Scientist: The target is an HxlR family transcriptional regulator from Actinomycetes.

Target sequence: MRVGGKWTAMVLRCLEDGTPRRFSELRVPLHWITPKVLTETLRAMERDGFLRRTVHDENPPRVEYALTDLGRSLITPLDAACAWARTHAPEITEARTAYERAAS

Starting minibinder: SEEEEKKKKQYRAAAQLLVRMMEKGYGSSEADKRLIELLLVVHFEAMRRGELDFLSPKERKELEGALEYFLNQ

Backbone model:
């Protein structure tokens, strides 16, 4: 299942517990993607209605991201897809091995 | 617990498949990309849960390299 960009699912995982997160806090578990890619992903998700960006009145302003109800609704299908992949990984490995041996 | 060990085995199997696909799928077809992306999400889940103690330091380094390679696509 692919909704939004390829990093959308990982952002969903980071926000699934309902805790609002700052950009810097999202960067910790997503340290291996660039800040530009994370910014683009968050912007696209906000545009599509999956998350909300909240600016708190502080100095400097504190900006946090959280899932909307729509964004949260994606967790169920994501869980199902991930469980399918985990459950069937050995079967897929066996199938690919057999195919490769037949093609050699 | 029994459920925890079952899930740990599942994460191991998913990580092993991911490494294999990244190694054998170097320059691979678009057909493989969707499964690789899903397996990357599964591995990310395992990382966040701290369920990577089944991996050797070498295996962890391989998976980090695979993630970096995928990011450069």
């Amino acid at each position: 299942m692919r909704v939004g960009g390829k990093w959308t699912a990982m952002v969903l995982r980071c926000l699934e517990d309902g805790t609002p997160r700052r950009f810097s806090e999202l960067r910790v578990p997503l340290h291996w993607i660039t800040p530009k890619v994370l910014t683009e992903t968050l912007r696209a998700m906000e545009r599509d209605g999956f998350l909300r960006r909240t600016v708190h009145d502080e100095n400097p302003p504190r900006v946090e991201y959280a899932l909307t109800d729509l964004g949260r609704s994606l967790i169920t299908p994501l869980d199902a897809a991930c469980a399918w992949a985990r459950t069937h990984a050995p079967e897929i490995t066996e199938a690919r091995t057999a195919y490769e041996r037949a093609a050699s | 617990s029994e459920e925890e060990e079952k899930k740990k085995k599942q994460y191991r199997a998913a990580a092993q498949l991911l490494v294999r696909m990244m190694e054998k799928g170097y320059g691979s077809s678009e057909a493989d990309k969707r499964l690789i992306e899903l397996l990357l999400v599964v591995h990310f889940e395992a990382m966040r849960r701290g369920e990577l103690d089944f991996l050797s330091p070498k295996e962890r380094k391989e998976l980090e390299g695979a993630l970096e390679y995928f990011l450069n696509q």

All structures and shifts in binding here are computed from modelled interfaces rather than measured.

The first mutation is Phe44 to Pro, in the binder's second helix. The ring nestles among the target's Met10, Arg13, Cys14, Pro29, Leu30 and Trp32. What happens?

Colleague: Predicted affinity falls sharply, and no reliable bound arrangement emerges. Proline probably both empties that pocket and disrupts the helix. The starting sequence remains the working design.

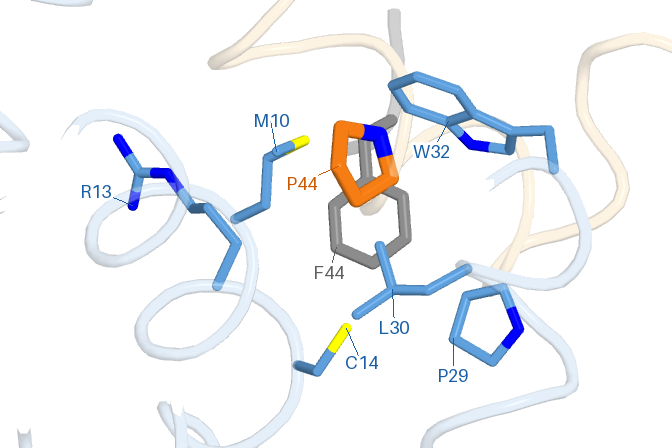
Phe44 to Pro near target Met10, Arg13 and Trp32, with the old side chain gray, the new one orange and target residues blue. Throughout, dashed lines are the polar contacts of just the one model drawn; some don't hold up in repeat predictions, and the text doesn't count them.

Scientist: What about Ala13 to Gly, Leu35 to Ile and Leu38 to Arg? On the target, they originally meet Pro90, Ile92 and the Ala81, Cys82, Ala85 patch, respectively.

Colleague: The ranking hardly moves, so none is kept. Gly13 and Ile35 only graze the target, while Arg38 still lies against its Ala81 and Ala85. Arginine's hydrocarbon stem may partly substitute for leucine.

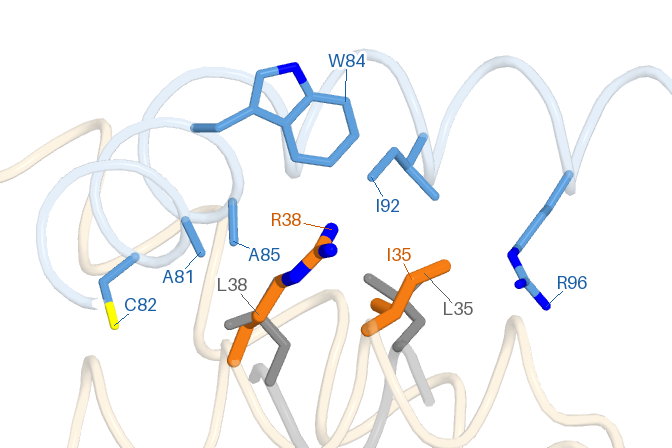
Leu38 to Arg and Leu35 to Ile, with target Ala81, Ala85 and Ile92.

Scientist: And Arg48 to Gln? The arginine rests on target Arg13 and Cys14.

Colleague: It comes out about level and is set aside. Gln48 merely brushes target Pro29, suggesting that the arginine's contacts are dispensable.

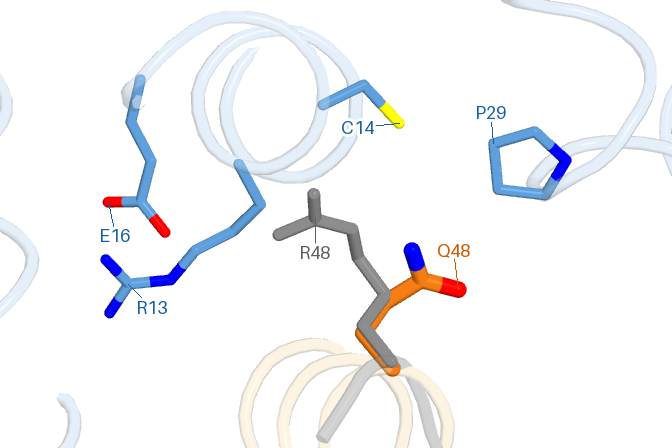
Arg48 to Gln, with target Arg13, Cys14 and Pro29.

Scientist: Next are Arg20 to Lys, Lys24 to Arg and Leu35 to Phe. Both original basic residues pair with target Glu100, Arg20 also hydrogen-bonds to target Thr97, and Leu35 touches target Ile92.

Colleague: This ranks lower. Arg24 keeps its salt bridge and Phe35 reaches target Trp84 as well as Ile92, but Lys20 loses both partners. That loss may matter, though the three effects cannot be separated.

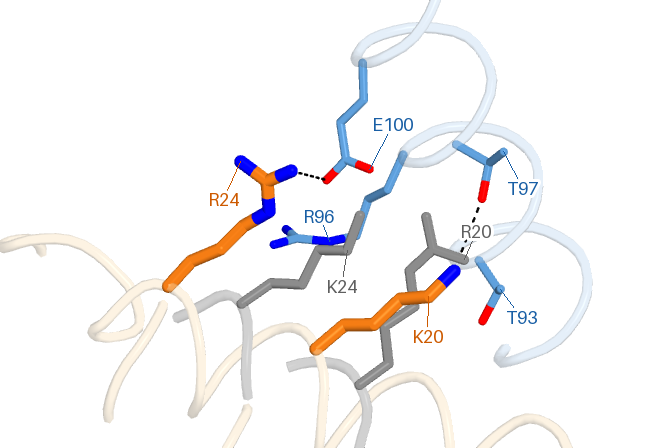
Arg20 to Lys and Lys24 to Arg, with target Thr97 and Glu100.

Scientist: How about Gln10 to Phe, Arg20 to Gln and Leu38 to Glu? Gln10 hydrogen-bonds to target Arg86, Arg20 holds target Thr97 and Glu100, and Leu38 covers the patch around target Ala81.

Colleague: It comes out far behind, with no dependable model of the complex. Losing hydrogen bonds or putting a carboxylate on a nonpolar patch could each contribute.

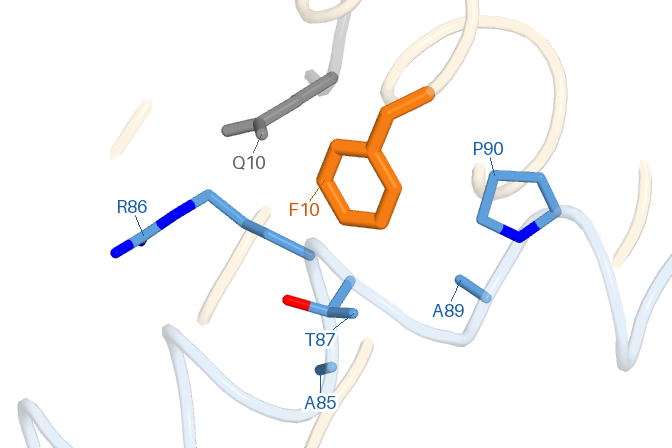
Gln10 to Phe, with target Arg86 and Thr87.

Scientist: Take Ala14 to Trp, Leu35 to Trp and Phe44 to Met. Ala14 skims target Arg86 and Ala89, Leu35 meets target Ile92, and Phe44 fills its pocket.

Colleague: These are predicted to diminish binding greatly, and the binder cannot be placed with confidence. Two bulky tryptophans may crowd the interface while methionine underfills the pocket.

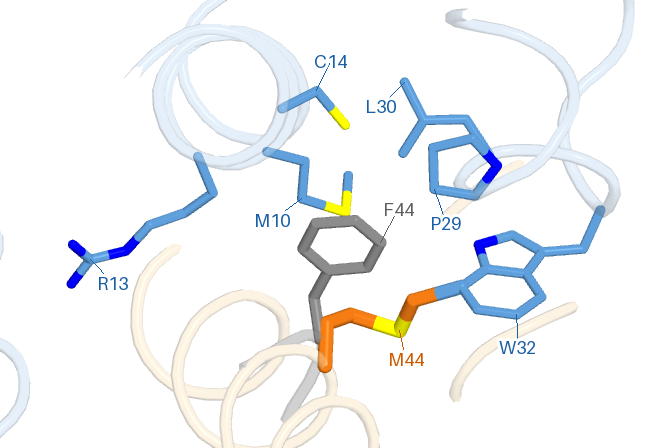
Phe44 to Met, with target Met10, Leu30 and Trp32.

Scientist: Suppose Phe44 to Met comes with Leu38 to Met and Leu71 to Ser? Besides the pocket and the alanine patch, that involves the third helix, where Leu71 touches target Trp7, Trp32 and Ile33.

Colleague: Predicted affinity falls. Met38 stays on its patch. Met44 touches target Trp7, Met10 and Trp32 but misses the rest of the pocket, and Ser71 retains only target Trp7. Reduced nonpolar packing is the likely cost.

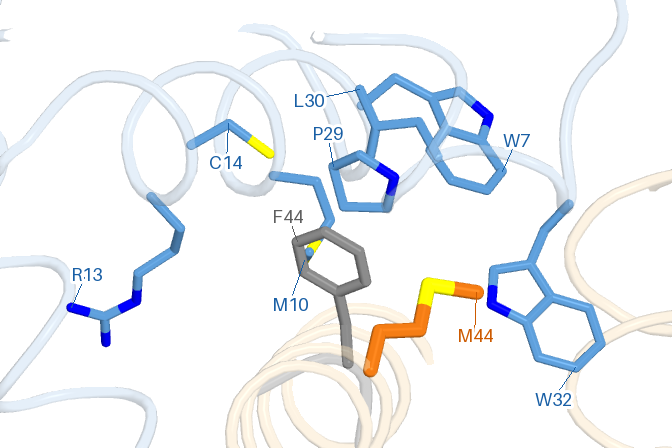
Phe44 to Met, with target Trp7, Met10 and Trp32.

Scientist: What of Arg48 to Tyr, Phe70 to Leu and Leu71 to Met? Arg48 lies on target Arg13 and Cys14, Phe70 on target Lys6 and Trp7, and Leu71 against the target's Trp7, Trp32 and Ile33.

Colleague: The prediction is essentially unchanged, and the working design stays. Tyr48 hydrogen-bonds to the backbone of target Cys14, Leu70 loses steady contact, and Met71 keeps both tryptophans. Gains may offset losses.

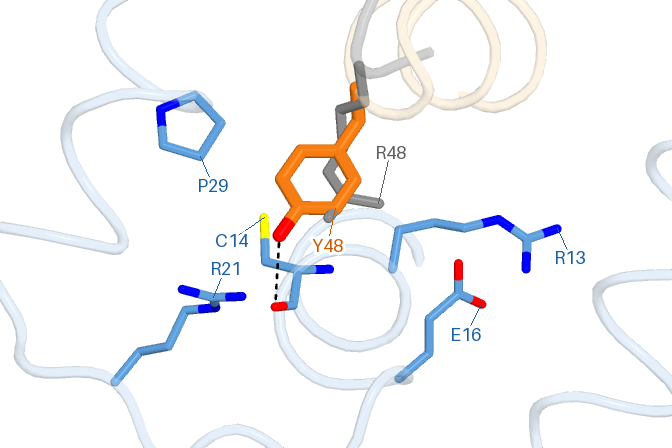
Arg48 to Tyr, with target Cys14 and Pro29.

Scientist: Then Asp32 to Glu, Leu40 to Asp and Leu71 to Asn? Asp32 pairs with target Arg96, Leu40 grazes target Met10, and Leu71 covers those tryptophans.

Colleague: That ranks lower, although Glu32 keeps the salt bridge and Asp40 adds one to target Lys6. Asn71 hydrogen-bonds to the same lysine but leaves the tryptophans, so the polar gains probably fail to repay the lost packing.

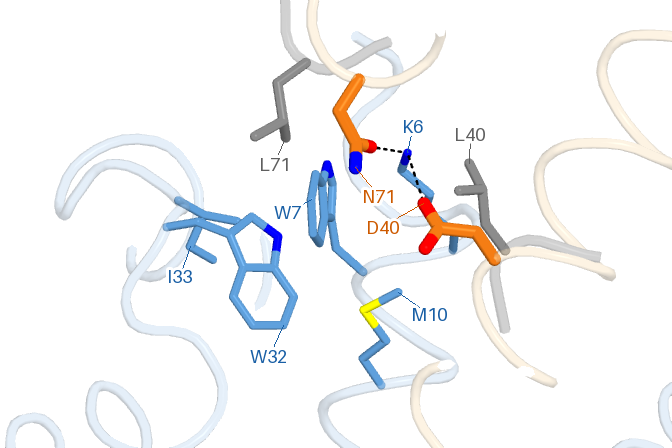
Leu71 to Asn and Leu40 to Asp, with target Lys6, Trp7 and Trp32.

Scientist: What does Arg20 to Glu do alone? The arginine's target partners are Thr97 and Glu100.

Colleague: It is predicted to boost binding and joins the working design. Glu20 packs against target Arg96 and forms a salt bridge with it, while the binder's Gly25 backbone adds a hydrogen bond there. This arrangement apparently outweighs the salt bridges that binder Lys24 and Asp32 lose.

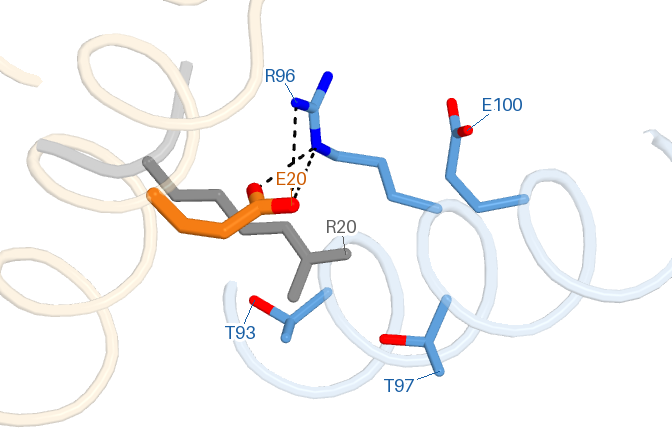
Arg20 to Glu, with target Arg96, Thr97 and Glu100.

Scientist: On that background come Leu40 to Ala, Arg48 to Met and Glu68 to Ala. Leu40 now touches target Lys6, Arg48 rests on target Arg13 and Cys14, and Glu68 skims target His31 and Trp32.

Colleague: The combination comes out behind in the prediction. Met48 keeps the packing and adds target Pro29, but the alanines make little contact. Binder Glu20 and Gly25 also release target Arg96, a distant change that may explain the decline.

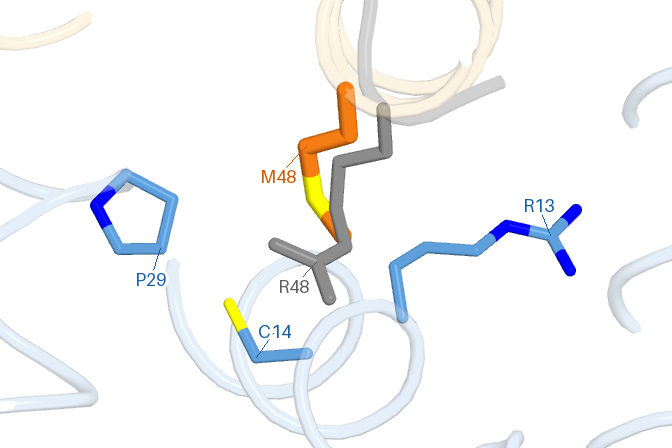
Arg48 to Met, with target Arg13, Cys14 and Pro29.

Scientist: And Glu45 to His? The glutamate forms a salt bridge with target Arg86.

Colleague: Predicted affinity falls. His45 hydrogen-bonds to target Arg13 and Glu16 instead, and target Arg96 switches from binder Glu20 back to Asp32. Those hydrogen bonds may be a poor exchange for a charged pair.

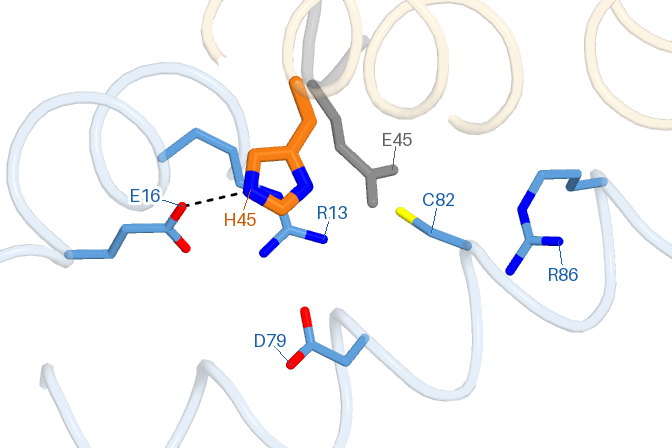
Glu45 to His, with target Arg13, Glu16 and Arg86.

Scientist: How does Tyr11 to Leu fare? The tyrosine leans on target Arg86.

Colleague: It ranks lower. Leu11 still touches that arginine, so the local contacts offer little explanation. A flat ring may suit it better, and the binder's hold on target Arg96 also loosens.

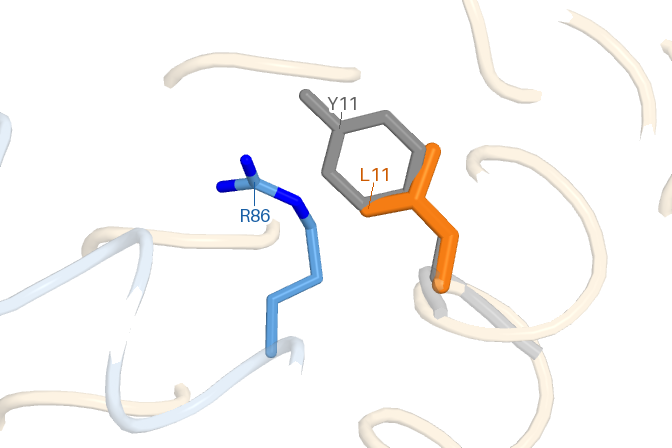
Tyr11 to Leu, with target Arg86.

Scientist: This round has His43 to Leu, Glu45 to Arg and Glu68 to Ala. His43 has no lasting target contact, Glu45 pairs with target Arg86, and Glu68 brushes target His31 and Trp32.

Colleague: Predicted affinity rises, and all three enter the working design. Arg45 forms a salt bridge with target Glu16 and lies along target Arg13 despite their like charges. Leu43 makes no steady contact and Ala68 only grazes target Trp32. The new bridge is a plausible contributor, but no mutation can take sole credit.

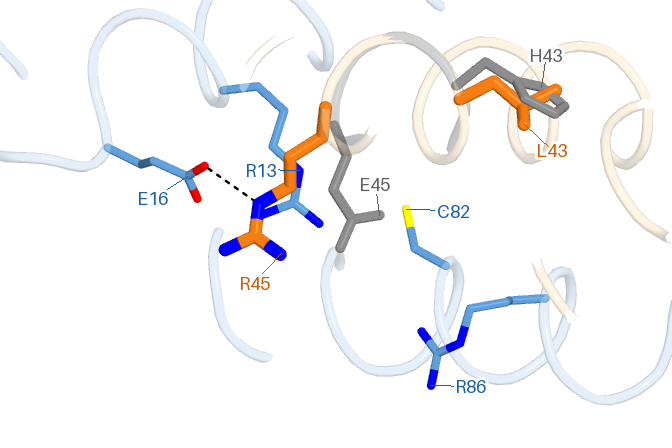
Glu45 to Arg and His43 to Leu, with target Arg13, Glu16 and Arg86.

Scientist: What about Arg48 to Met by itself? Arg48 now hydrogen-bonds to the target's Arg13 backbone, touches its Cys14 and Pro29, and sits near its Arg21.

Colleague: It ranks about the same and is not kept. Met48 packs against target Arg13, Cys14 and Pro29. Relief from the nearby positive charge may balance the lost hydrogen bond.

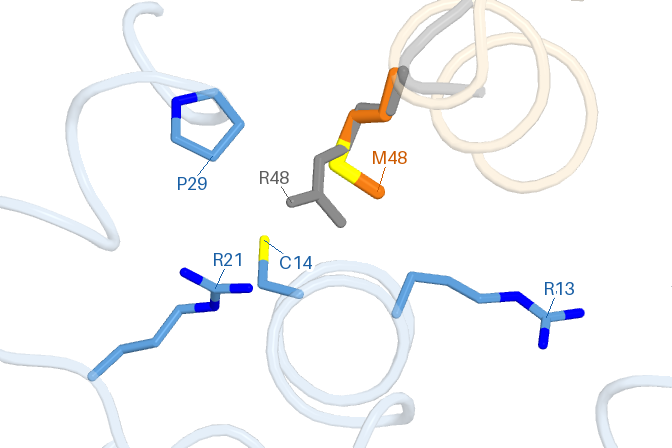
Arg48 to Met, with target Arg13, Cys14, Arg21 and Pro29.

Scientist: Consider Phe44 to Leu, Leu67 to Ile and Asn72 to Asp. Phe44 occupies its pocket, while Leu67 rests on target Trp32 and Asn72 just reaches it.

Colleague: Together they are predicted to diminish binding. Ile67 keeps its contact, Asp72 has no steady one, and Leu44 reaches only target Met10 and Trp32. An underfilled pocket again seems likely.

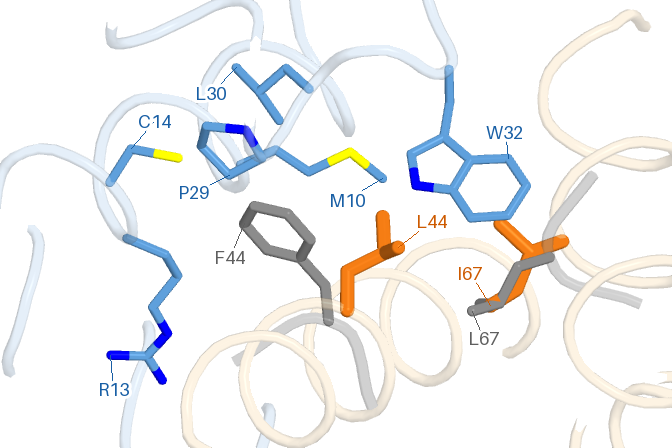
Phe44 to Leu and Leu67 to Ile, with target Met10, Pro29 and Trp32.

Scientist: And Arg34 to Glu, Val42 to Ala and Arg48 to Leu? Arg34 lies against target Arg2, Val42 against target Cys82 and Arg86, and Arg48 by target Arg13, Cys14 and Pro29.

Colleague: This comes out behind in the prediction. Glu34 forms no salt bridge with target Arg2, Ala42 retains only target Cys82, and Leu48 packs much as methionine does. Since position 48 tolerates other changes, lost packing at 34 or 42 is the likelier cause.

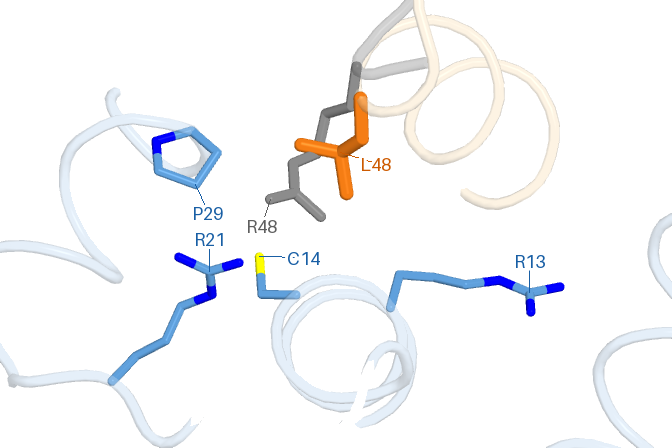
Arg48 to Leu, with target Arg13, Cys14 and Pro29.

Scientist: What follows from Lys7 to Arg? The lysine scarcely reaches target Arg86.

Colleague: Predicted affinity holds steady, and lysine stays. Arg7 packs against that arginine, but charge repulsion may cancel the benefit.

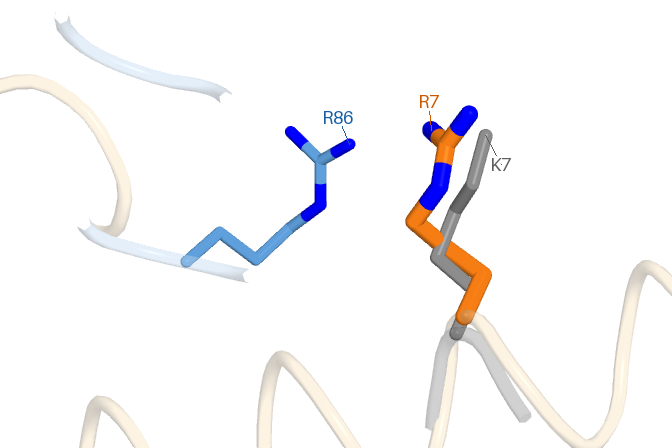
Lys7 to Arg, with target Arg86.

Scientist: How about Gln10 to Met, Met47 to Gly and Ala68 to Asp? Gln10 hydrogen-bonds to the target's Arg86 and touches its Thr87. Met47 rests on target Trp32, which Ala68 grazes.

Colleague: It ranks far lower. Met10 touches target Arg86 without the hydrogen bond, and neither Gly47 nor Asp68 holds a contact. These losses probably add up, and glycine may also weaken the second helix.

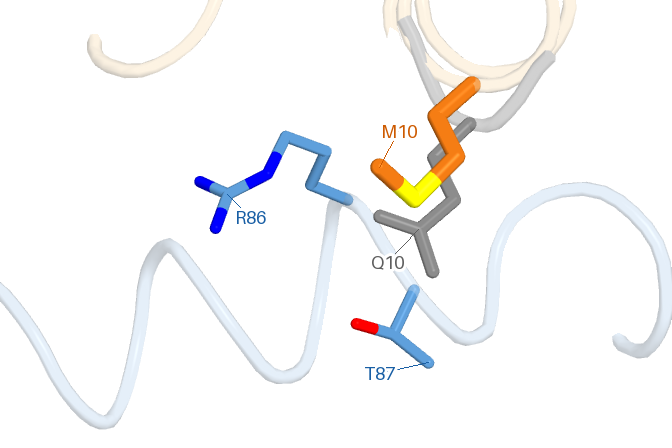
Gln10 to Met, with target Arg86 and Thr87.

Scientist: Which design is best overall?

Colleague: The working design carrying Arg20 to Glu, His43 to Leu, Glu45 to Arg and Glu68 to Ala. It ranks far higher than the start, with a confidently predicted interface.

Final sequence: SEEEEKKKKQYRAAAQLLVEMMEKGYGSSEADKRLIELLLVVLFRAMRRGELDFLSPKERKELEGALAYFLNQ

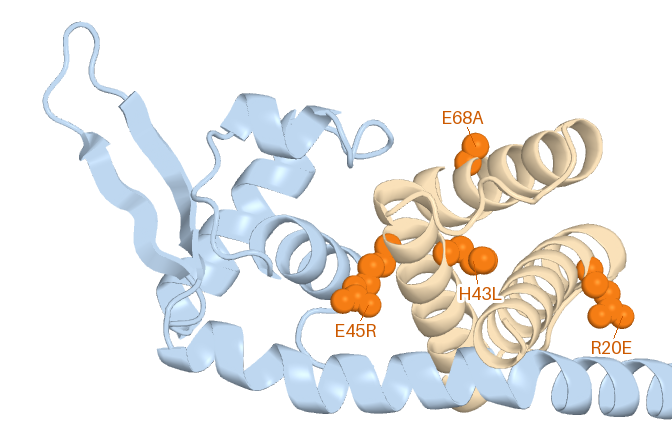
The final complex, with the target pale blue, the binder pale orange and side chains that differ from the start as orange spheres.

Scientist: So what does this target want from a binder?

Colleague: The predictions favor a nonpolar core, with binder Phe44 filling the pocket lined by target Met10, Pro29 and Trp32. They also favor a sizeable nonpolar residue at binder position 71 against target Trp7 and Trp32, supported by binder Met47 and Leu67. Binder Leu38 and Val42 cover the target surface from Ala81 to Arg86. Much of this evidence comes from combined mutations.

Around that core, they favor an acidic residue at binder position 20 for target Arg96, and hydrogen-bonding Gln10 and aromatic Tyr11 for target Arg86. Binder Arg45 facing target Glu16 belongs to a favored combination, while positions 7 and 48 look tolerant.

The predictions argue against proline or slimmer side chains at 44, small polar ones at 71, histidine at 45 and leucine at 11. Less certainly, they disfavor an acid at 38, glycine at 47 and tryptophans at 14 and 35.